The starting design is a nanobody that sits on the ribosomal silencing factor RsfS from Eubacteriales, with CDR2 against a helical stretch of the target and CDR3 reaching across its strands.

Target sequence: MTSLELAKEAAKILDSKKGIDIQAIGVREVTTLADYFVIAAGGSGTQVKALADEVEFQFKQLGISPNHIEGHRSNTWILLDYGNVVVHVFLKETRDFYDLERLWQDGEQIDLSSVLE

Starting design: EVQLVESGGGVVQPGGSLRLSCAASGSISGLPLLYWYRQAAGIERELIATIRSDSSTSYVDSVKGRFTISRDNSENTMYLQMNSLRAEDTGLYYCAAARSGITLVPSYWGQGTLVTVSS

The two are predicted to dock like this:
Amino acid sequence: MTSLELAKEAAKILDSKKGIDIQAIGVREVTTLADYFVIAAGGSGTQVKALADEVEFQFKQLGISPNHIEGHRSNTWILLDYGNVVVHVFLKETRDFYDLERLWQDGEQIDLSSVLE
Amino acid sequence: EVQLVESGGGVVQPGGSLRLSCAASGSISGLPLLYWYRQAAGIERELIATIRSDSSTSYVDSVKGRFTISRDNSENTMYLQMNSLRAEDTGLYYCAAARSGITLVPSYWGQGTLVTVSS
Repeated sequence: MTSLELAKEAAKILDSKKGIDIQAIGVREVTTLADYFVIAAGGSGTQVKALADEVEFQFKQLGISPNHIEGHRSNTWILLDYGNVVVHVFLKETRDFYDLERLWQDGEQIDLSSVLE
Repeated sequence: EVQLVESGGGVVQPGGSLRLSCAASGSISGLPLLYWYRQAAGIERELIATIRSDSSTSYVDSVKGRFTISRDNSENTMYLQMNSLRAEDTGLYYCAAARSGITLVPSYWGQGTLVTVSS
């Protein structure tokens, strides 16, 4: 699987669990640390955990395990690091605070219309 | 490695102002996220403000409109201007920085500067 295919798969999984405002950002041209960020929000700490758990579960079915998982104890933010693809799941107000999309605004907005239905 | 040192803490009356400084031992222009945290007695350290590499800012509701984070890359210094201080703002104030924009967890921490708001 290419990094783009993996990013789109993460977005599809997040959408299947009703992730809010799902975005993907191509950052290959602006950093060497990753190729894509996939960003979504949940409406509660429980949903944030459920979204992240589902991505991890579905990727494990594909034989893909994260290098690293980070997050707050209260589930306001969870990071799944798959190397070239990094998935962020936020509680909605935490997403607004960090505004990661602004931090990486020079990246390429990836068209997810084919995978979000 | 970047070392961070806070200064400017002190004792102030309610309604007063203080300006905190965070001096870095290296360049801050390449750091994607700079933070101010505070810690009141008996409470976990809380993130209260952040400033990004493009100088855009975010604040928690409890300080929004009263505190202003800023940065001066030529001086390798970040600031927190605190206005309309209240007793509940009393605590130890830390500057911190993320090394990369991948994780949001700070890699660098200062030692803290004490702010006391009392009449």

Every structure and every change in binding described here is computed, and none is confirmed by measurement. Residues are numbered sequentially along each chain, without an antibody scheme.

In CDR1, binder P32 and L33 rest against target L103. Binder L47, T50, S58 and V60 surround target F97, while binder R52 hydrogen-bonds to the target backbone and binder D54 and S56 engage target R102. In CDR3, binder I102, L104 and V105 meet nonpolar and aromatic side chains, and G101 and T103 supply hydrogen bonds. Each mutant is made from, and compared with, the baseline, meaning the best design so far.

Could S53R boost the binder's affinity for the target?

Prediction: Yes, it likely boosts binding. This CDR2 residue only grazes target L103, as serine or as arginine. The new contacts lie elsewhere, between binder Y35 and target Y98 and between binder R52 and target L103, so the benefit may be indirect. S53R joins the baseline.

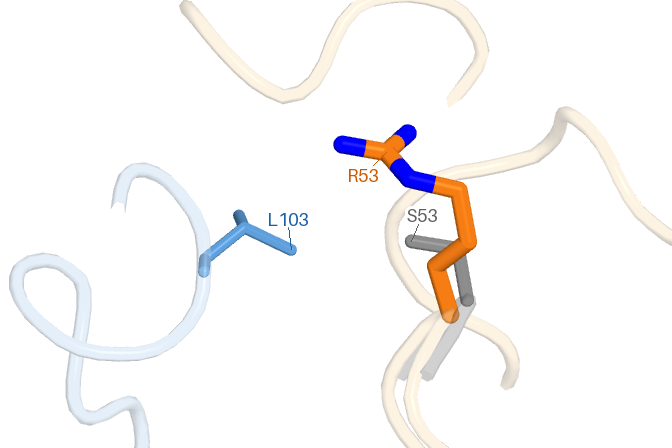
S53R beside target L103, with the old side chain in gray, the new one in orange and the target in blue. Here and below, any dashes link polar atoms that lie close in one sampled model; a bond that most other predictions lack is treated as absent in the text.

What is the net effect on binding of S56W/S58L/T103N?

Prediction: A large net loss. In the baseline, binder S56 hydrogen-bonds to target R102, S58 to the backbone of target F97, and T103 to target E70. The mutant cannot be placed reliably. Trading the CDR2 hydroxyls for bulky groups may be costly, but no substitution can be blamed individually.

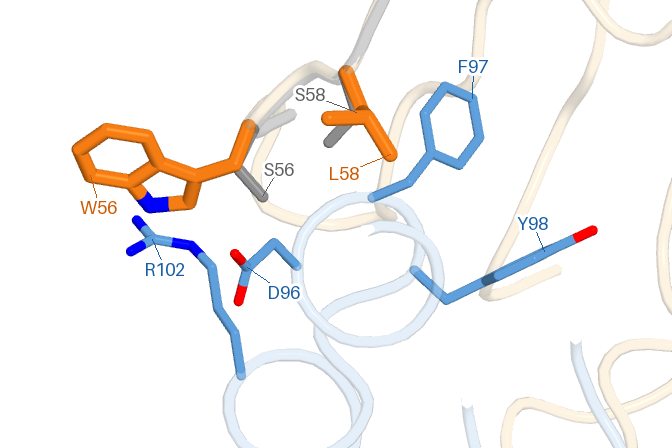
S56W and S58L laid onto the baseline's pose, near target D96, F97, Y98 and R102.

Is L104W positive, negative or null for affinity?

Prediction: Strongly negative, most likely. Binder L104 in CDR3 nestles among target W77, F90 and Y98. With tryptophan there, no dependable binding arrangement emerges, which suggests that the indole is too large for the space between these rings.

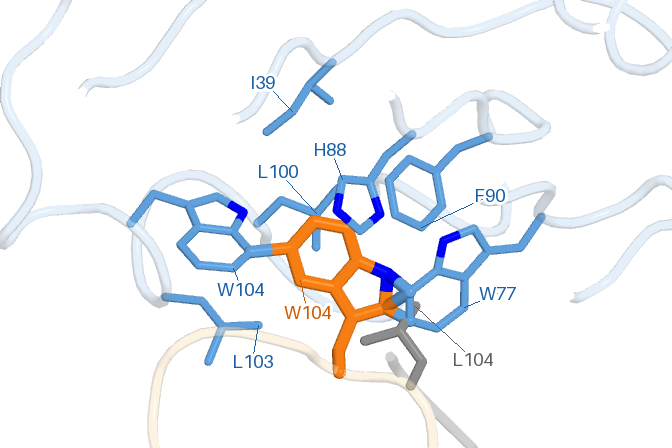
L104W among target residues including W77, H88, F90 and L100.

Which label fits T103K: beneficial, detrimental or neutral?

Prediction: Severely detrimental. The hydrogen bond from binder T103 to target E70 becomes a salt bridge. That looks favorable, so the contacts do not explain the loss. Perhaps immobilizing and partly desolvating a long lysine costs more than the charge pair returns.

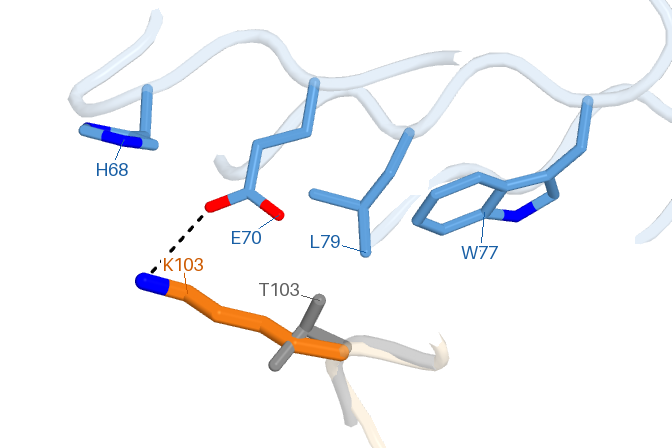
T103K with target H68, E70, W77 and L79.

What is the verdict on I102T: tighter, looser or the same binding?

Prediction: Much looser. In the baseline, binder I102 lies against target L33, F37 and V86, and its backbone hydrogen-bonds to target H88. The mutant's position on the target is uncertain. Threonine keeps the branched shape, but its hydroxyl probably finds no partner on this greasy patch.

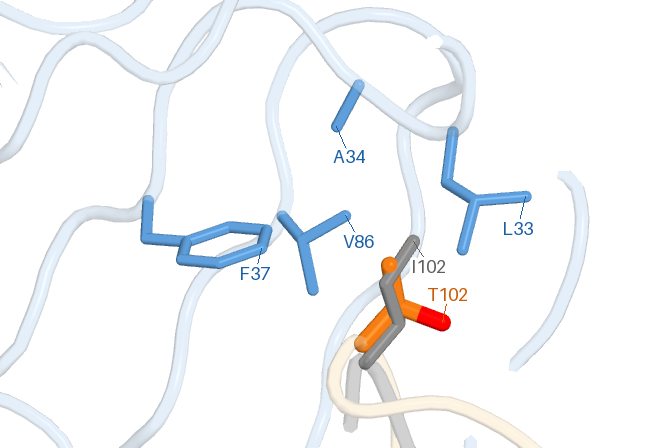
I102T with target L33, A34, F37 and V86.

Is S58N/R99K/G101L an upgrade?

Prediction: No, a steep downgrade. Before the change, binder S58 touches target F97 and bonds to its backbone, binder R99 has no lasting target contact, and the backbone of binder G101 bonds to target W104. The mutant yields no trustworthy complex, and this comparison cannot separate the three effects.

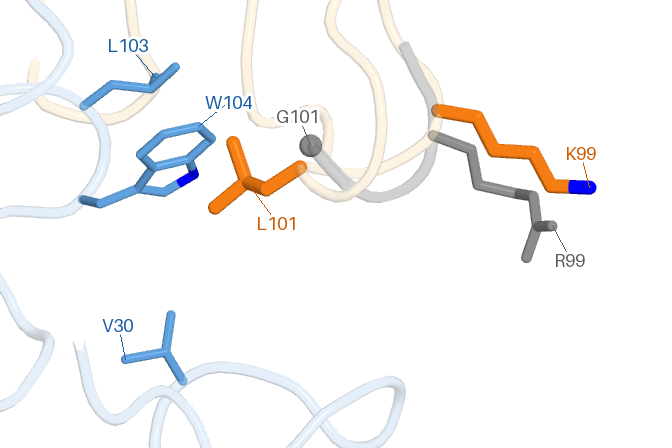
G101L and R99K, with target V30, L103 and W104.

Could D54Y/G101A/L104I strengthen binding?

Prediction: No, it likely weakens binding greatly. Binder D54 forms a salt bridge with target R102 and a hydrogen bond with target Q105, and tyrosine removes its charge. The other substitutions add a methyl beside target W104 and shift the branch point of the side chain facing target W77, F90 and Y98. Without a reliable model of the complex, any of them could be responsible.

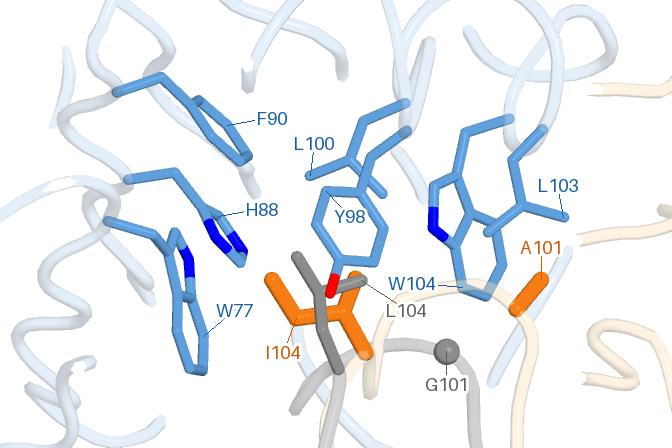
L104I and G101A laid onto the baseline's pose, near target residues including W77, F90, Y98 and W104.

What is the net effect when the baseline receives G101L alone?

Prediction: A large net loss in binding. The leucine keeps the backbone bond to target W104 and leans on target L103 and W104. Binder L33 also gains target Y98, and binder T103 gains target W77. However, binder P32 leaves target L103, and binder I102 loses both target V86 and its backbone bond to target H88. Making room for the leucine seems to unseat its neighbors.

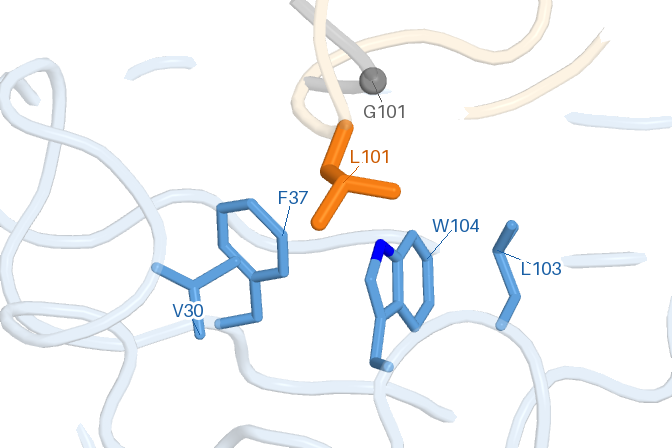
G101L with target V30, F37, L103 and W104.

How does L104M rate for affinity: positive, negative or null?

Prediction: Negative, most likely. Methionine keeps the leucine's contacts with target W77, F90 and Y98 and also reaches target L100. Meanwhile, binder R52 parts from target L103, and binder D54 loses its bond to target Q105. The longer, more flexible chain may shift the binder at the expense of CDR2.

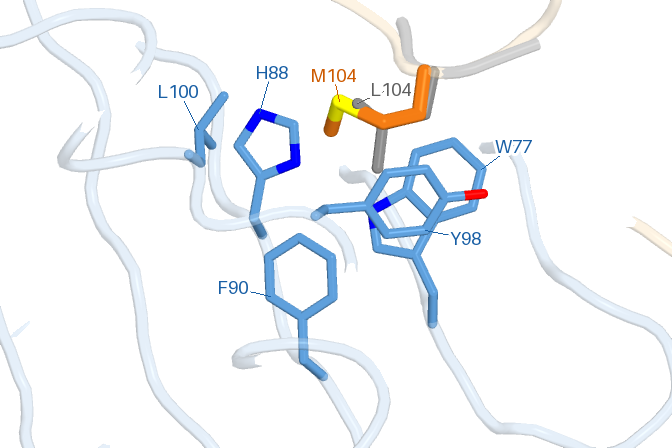
L104M with target W77, H88, F90, Y98 and L100.

Is I102V beneficial, detrimental or neutral?

Prediction: Beneficial. Valine still covers target L33, F37 and V86, although the backbone bond to target H88 disappears. No new contact explains the gain, and the smaller side chain may simply fit more easily. Since valine and threonine are nearly the same shape, their contrast suggests that this patch needs a nonpolar partner. I102V joins S53R in the baseline.

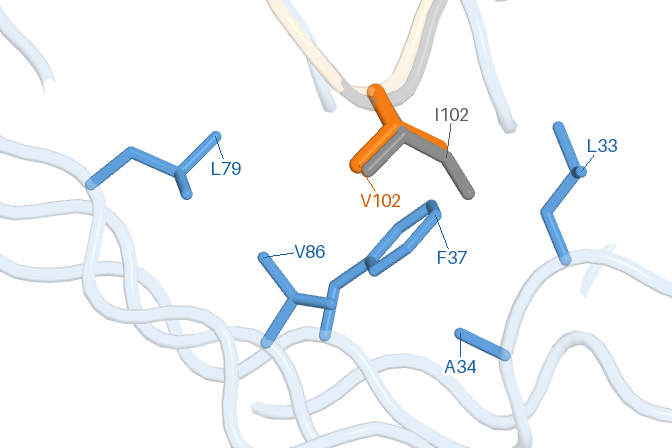
I102V with target L33, A34, F37, L79 and V86.

Does P32L give tighter, looser or the same binding?

Prediction: Far looser. Leucine in CDR1 keeps the proline's contact with target L103 and extends to target W104. But the hydrogen bonds from binder G101 to target W104 and from binder D54 to target Q105 are lost. Extra bulk, or the loss of proline's rigidity, may disturb the surrounding loops.

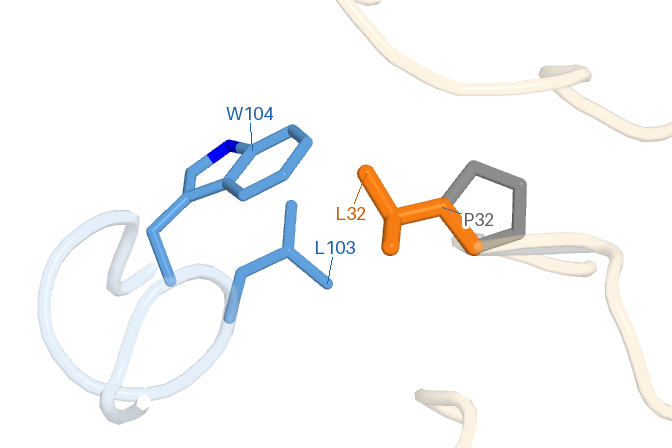
P32L with target L103 and W104.

Is G30S an upgrade?

Prediction: No, more of a sidegrade. Neither glycine nor serine at this CDR1 position stays in touch with the target, which fits an essentially level outcome. The baseline keeps G30.

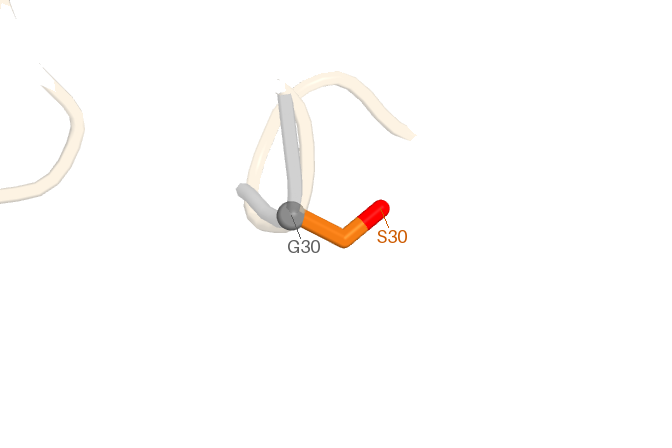
G30S, with no target residue close enough to be drawn.

Could R99K/T103S/L104P boost affinity?

Prediction: No, it likely reduces binding sharply. In the baseline, binder R99 makes no steady contact, T103 bonds to target E70, and L104 sits against target W77, F90 and Y98. No convincing placement is found for the mutant. Proline is a plausible culprit, since it shortens the side chain and constrains the backbone, but it is not tested alone.

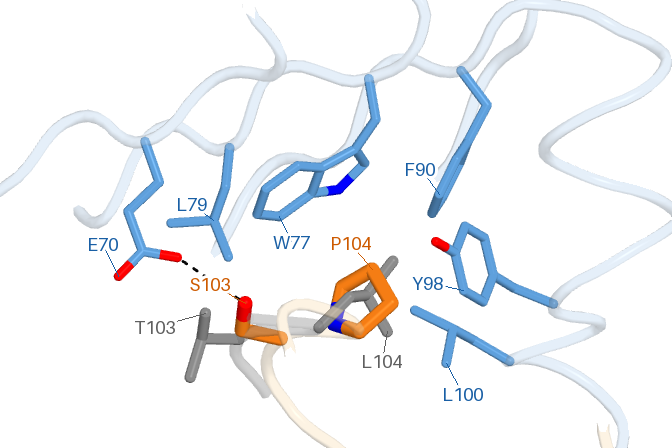
L104P and T103S among target residues including E70, W77, F90 and Y98.

What is the net effect on binding of T57A/T103S/V105I?

Prediction: A net gain. Binder position 57 in CDR2 has no steady target contact before or after. Binder S103 preserves the hydrogen bond to target E70, and binder I105 keeps the valine's contact with target W77 while also reaching E70. That wider coverage may help, though the credit belongs to the set. All three substitutions enter the baseline.

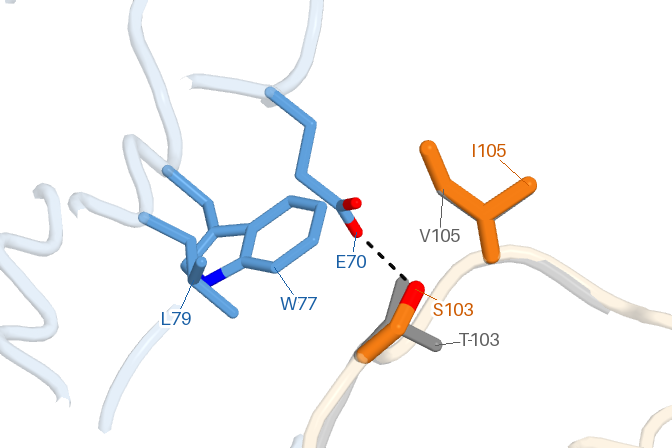
T103S and V105I with target E70, W77 and L79.

Is V102A positive, negative or null for affinity?

Prediction: Negative, most likely. Alanine retains target F37 but no longer reaches target L33 or V86. The backbone bond to target H88 returns and binder S100 now touches target L33, yet these apparently cannot make up for an underfilled hydrophobic patch. V102 stays.

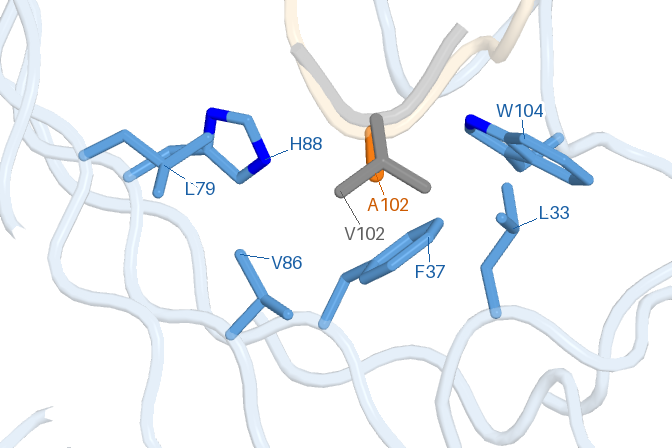
V102A among target residues including L33, F37, V86 and H88.

Which label fits P32L/L104P/I105E: beneficial, detrimental or neutral?

Prediction: Heavily detrimental. Binder L32 still touches target L103, but binder P104 loses target F90. Binder E105 keeps target W77 and loses target E70, whose like charge may repel it. Binder D54 also gives up its bond to target Q105. Binder V102 gains a backbone bond to target H88, and binder R52 withdraws from target R102, shedding both packing and a close like charge. Thinner nonpolar contact in CDR3 may contribute, although P32L is unfavorable even alone.

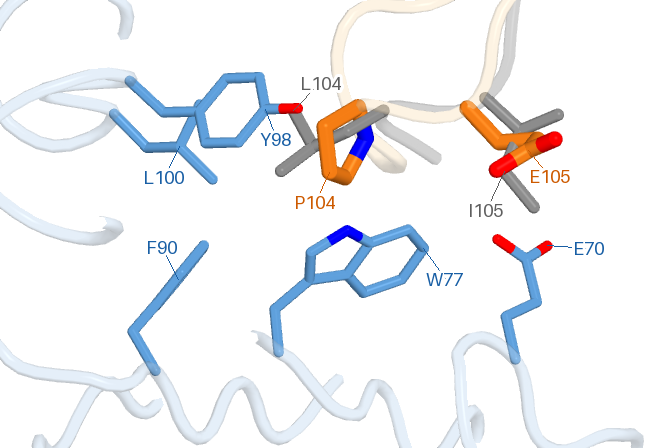
L104P and I105E with target E70, W77, F90, Y98 and L100.

The best design of the series carries S53R/T57A/I102V/T103S/V105I. It is predicted to bind far better than the starting design, and its interface is modelled with confidence. In that model, binder R53 hydrogen-bonds to the backbone of target L103, and binder framework residue E44 forms a salt bridge with target R73.

Final design: EVQLVESGGGVVQPGGSLRLSCAASGSISGLPLLYWYRQAAGIERELIATIRRDSSASYVDSVKGRFTISRDNSENTMYLQMNSLRAEDTGLYYCAAARSGVSLIPSYWGQGTLVTVSS

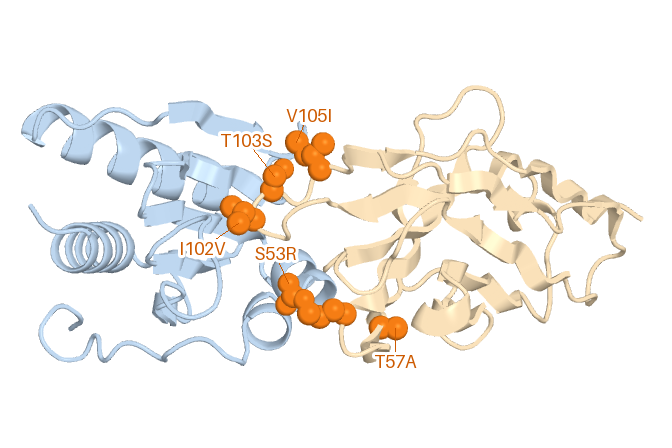
The whole final complex, with the target in pale blue, the binder in pale orange and the side chains that differ from the start as orange spheres.

What, then, does this target want from a binder? The predictions favor closely sized aliphatic side chains in CDR3. At binder position 102, facing target L33, F37 and V86, valine does best, ahead of the larger isoleucine, the smaller alanine and the polar threonine. At binder position 104, among target W77, F90 and Y98, leucine is favored over methionine and strongly over tryptophan. Near target E70, they favor a small hydroxyl residue at binder position 103 over lysine. Isoleucine at binder position 105 covers target W77 and E70, though its support comes only from a combined mutant.

Along the helical stretch, the predictions favor keeping binder P32 and G101 compact beside target L103 and W104, with arginine at binder position 53. The best design also retains the polar CDR2 network of R52, D54, S56 and S58, directed at target R102, Q105 and the backbone of F97 and Y98, although none of these binder residues is varied alone.

The changes to avoid are leucine at binder positions 32 and 101, polarity at 102, a long charged chain at 103 and a large ring at 104. An added contact is not enough in these predictions, since several mutants touch more of the target locally, lose hydrogen bonds elsewhere and rank lower.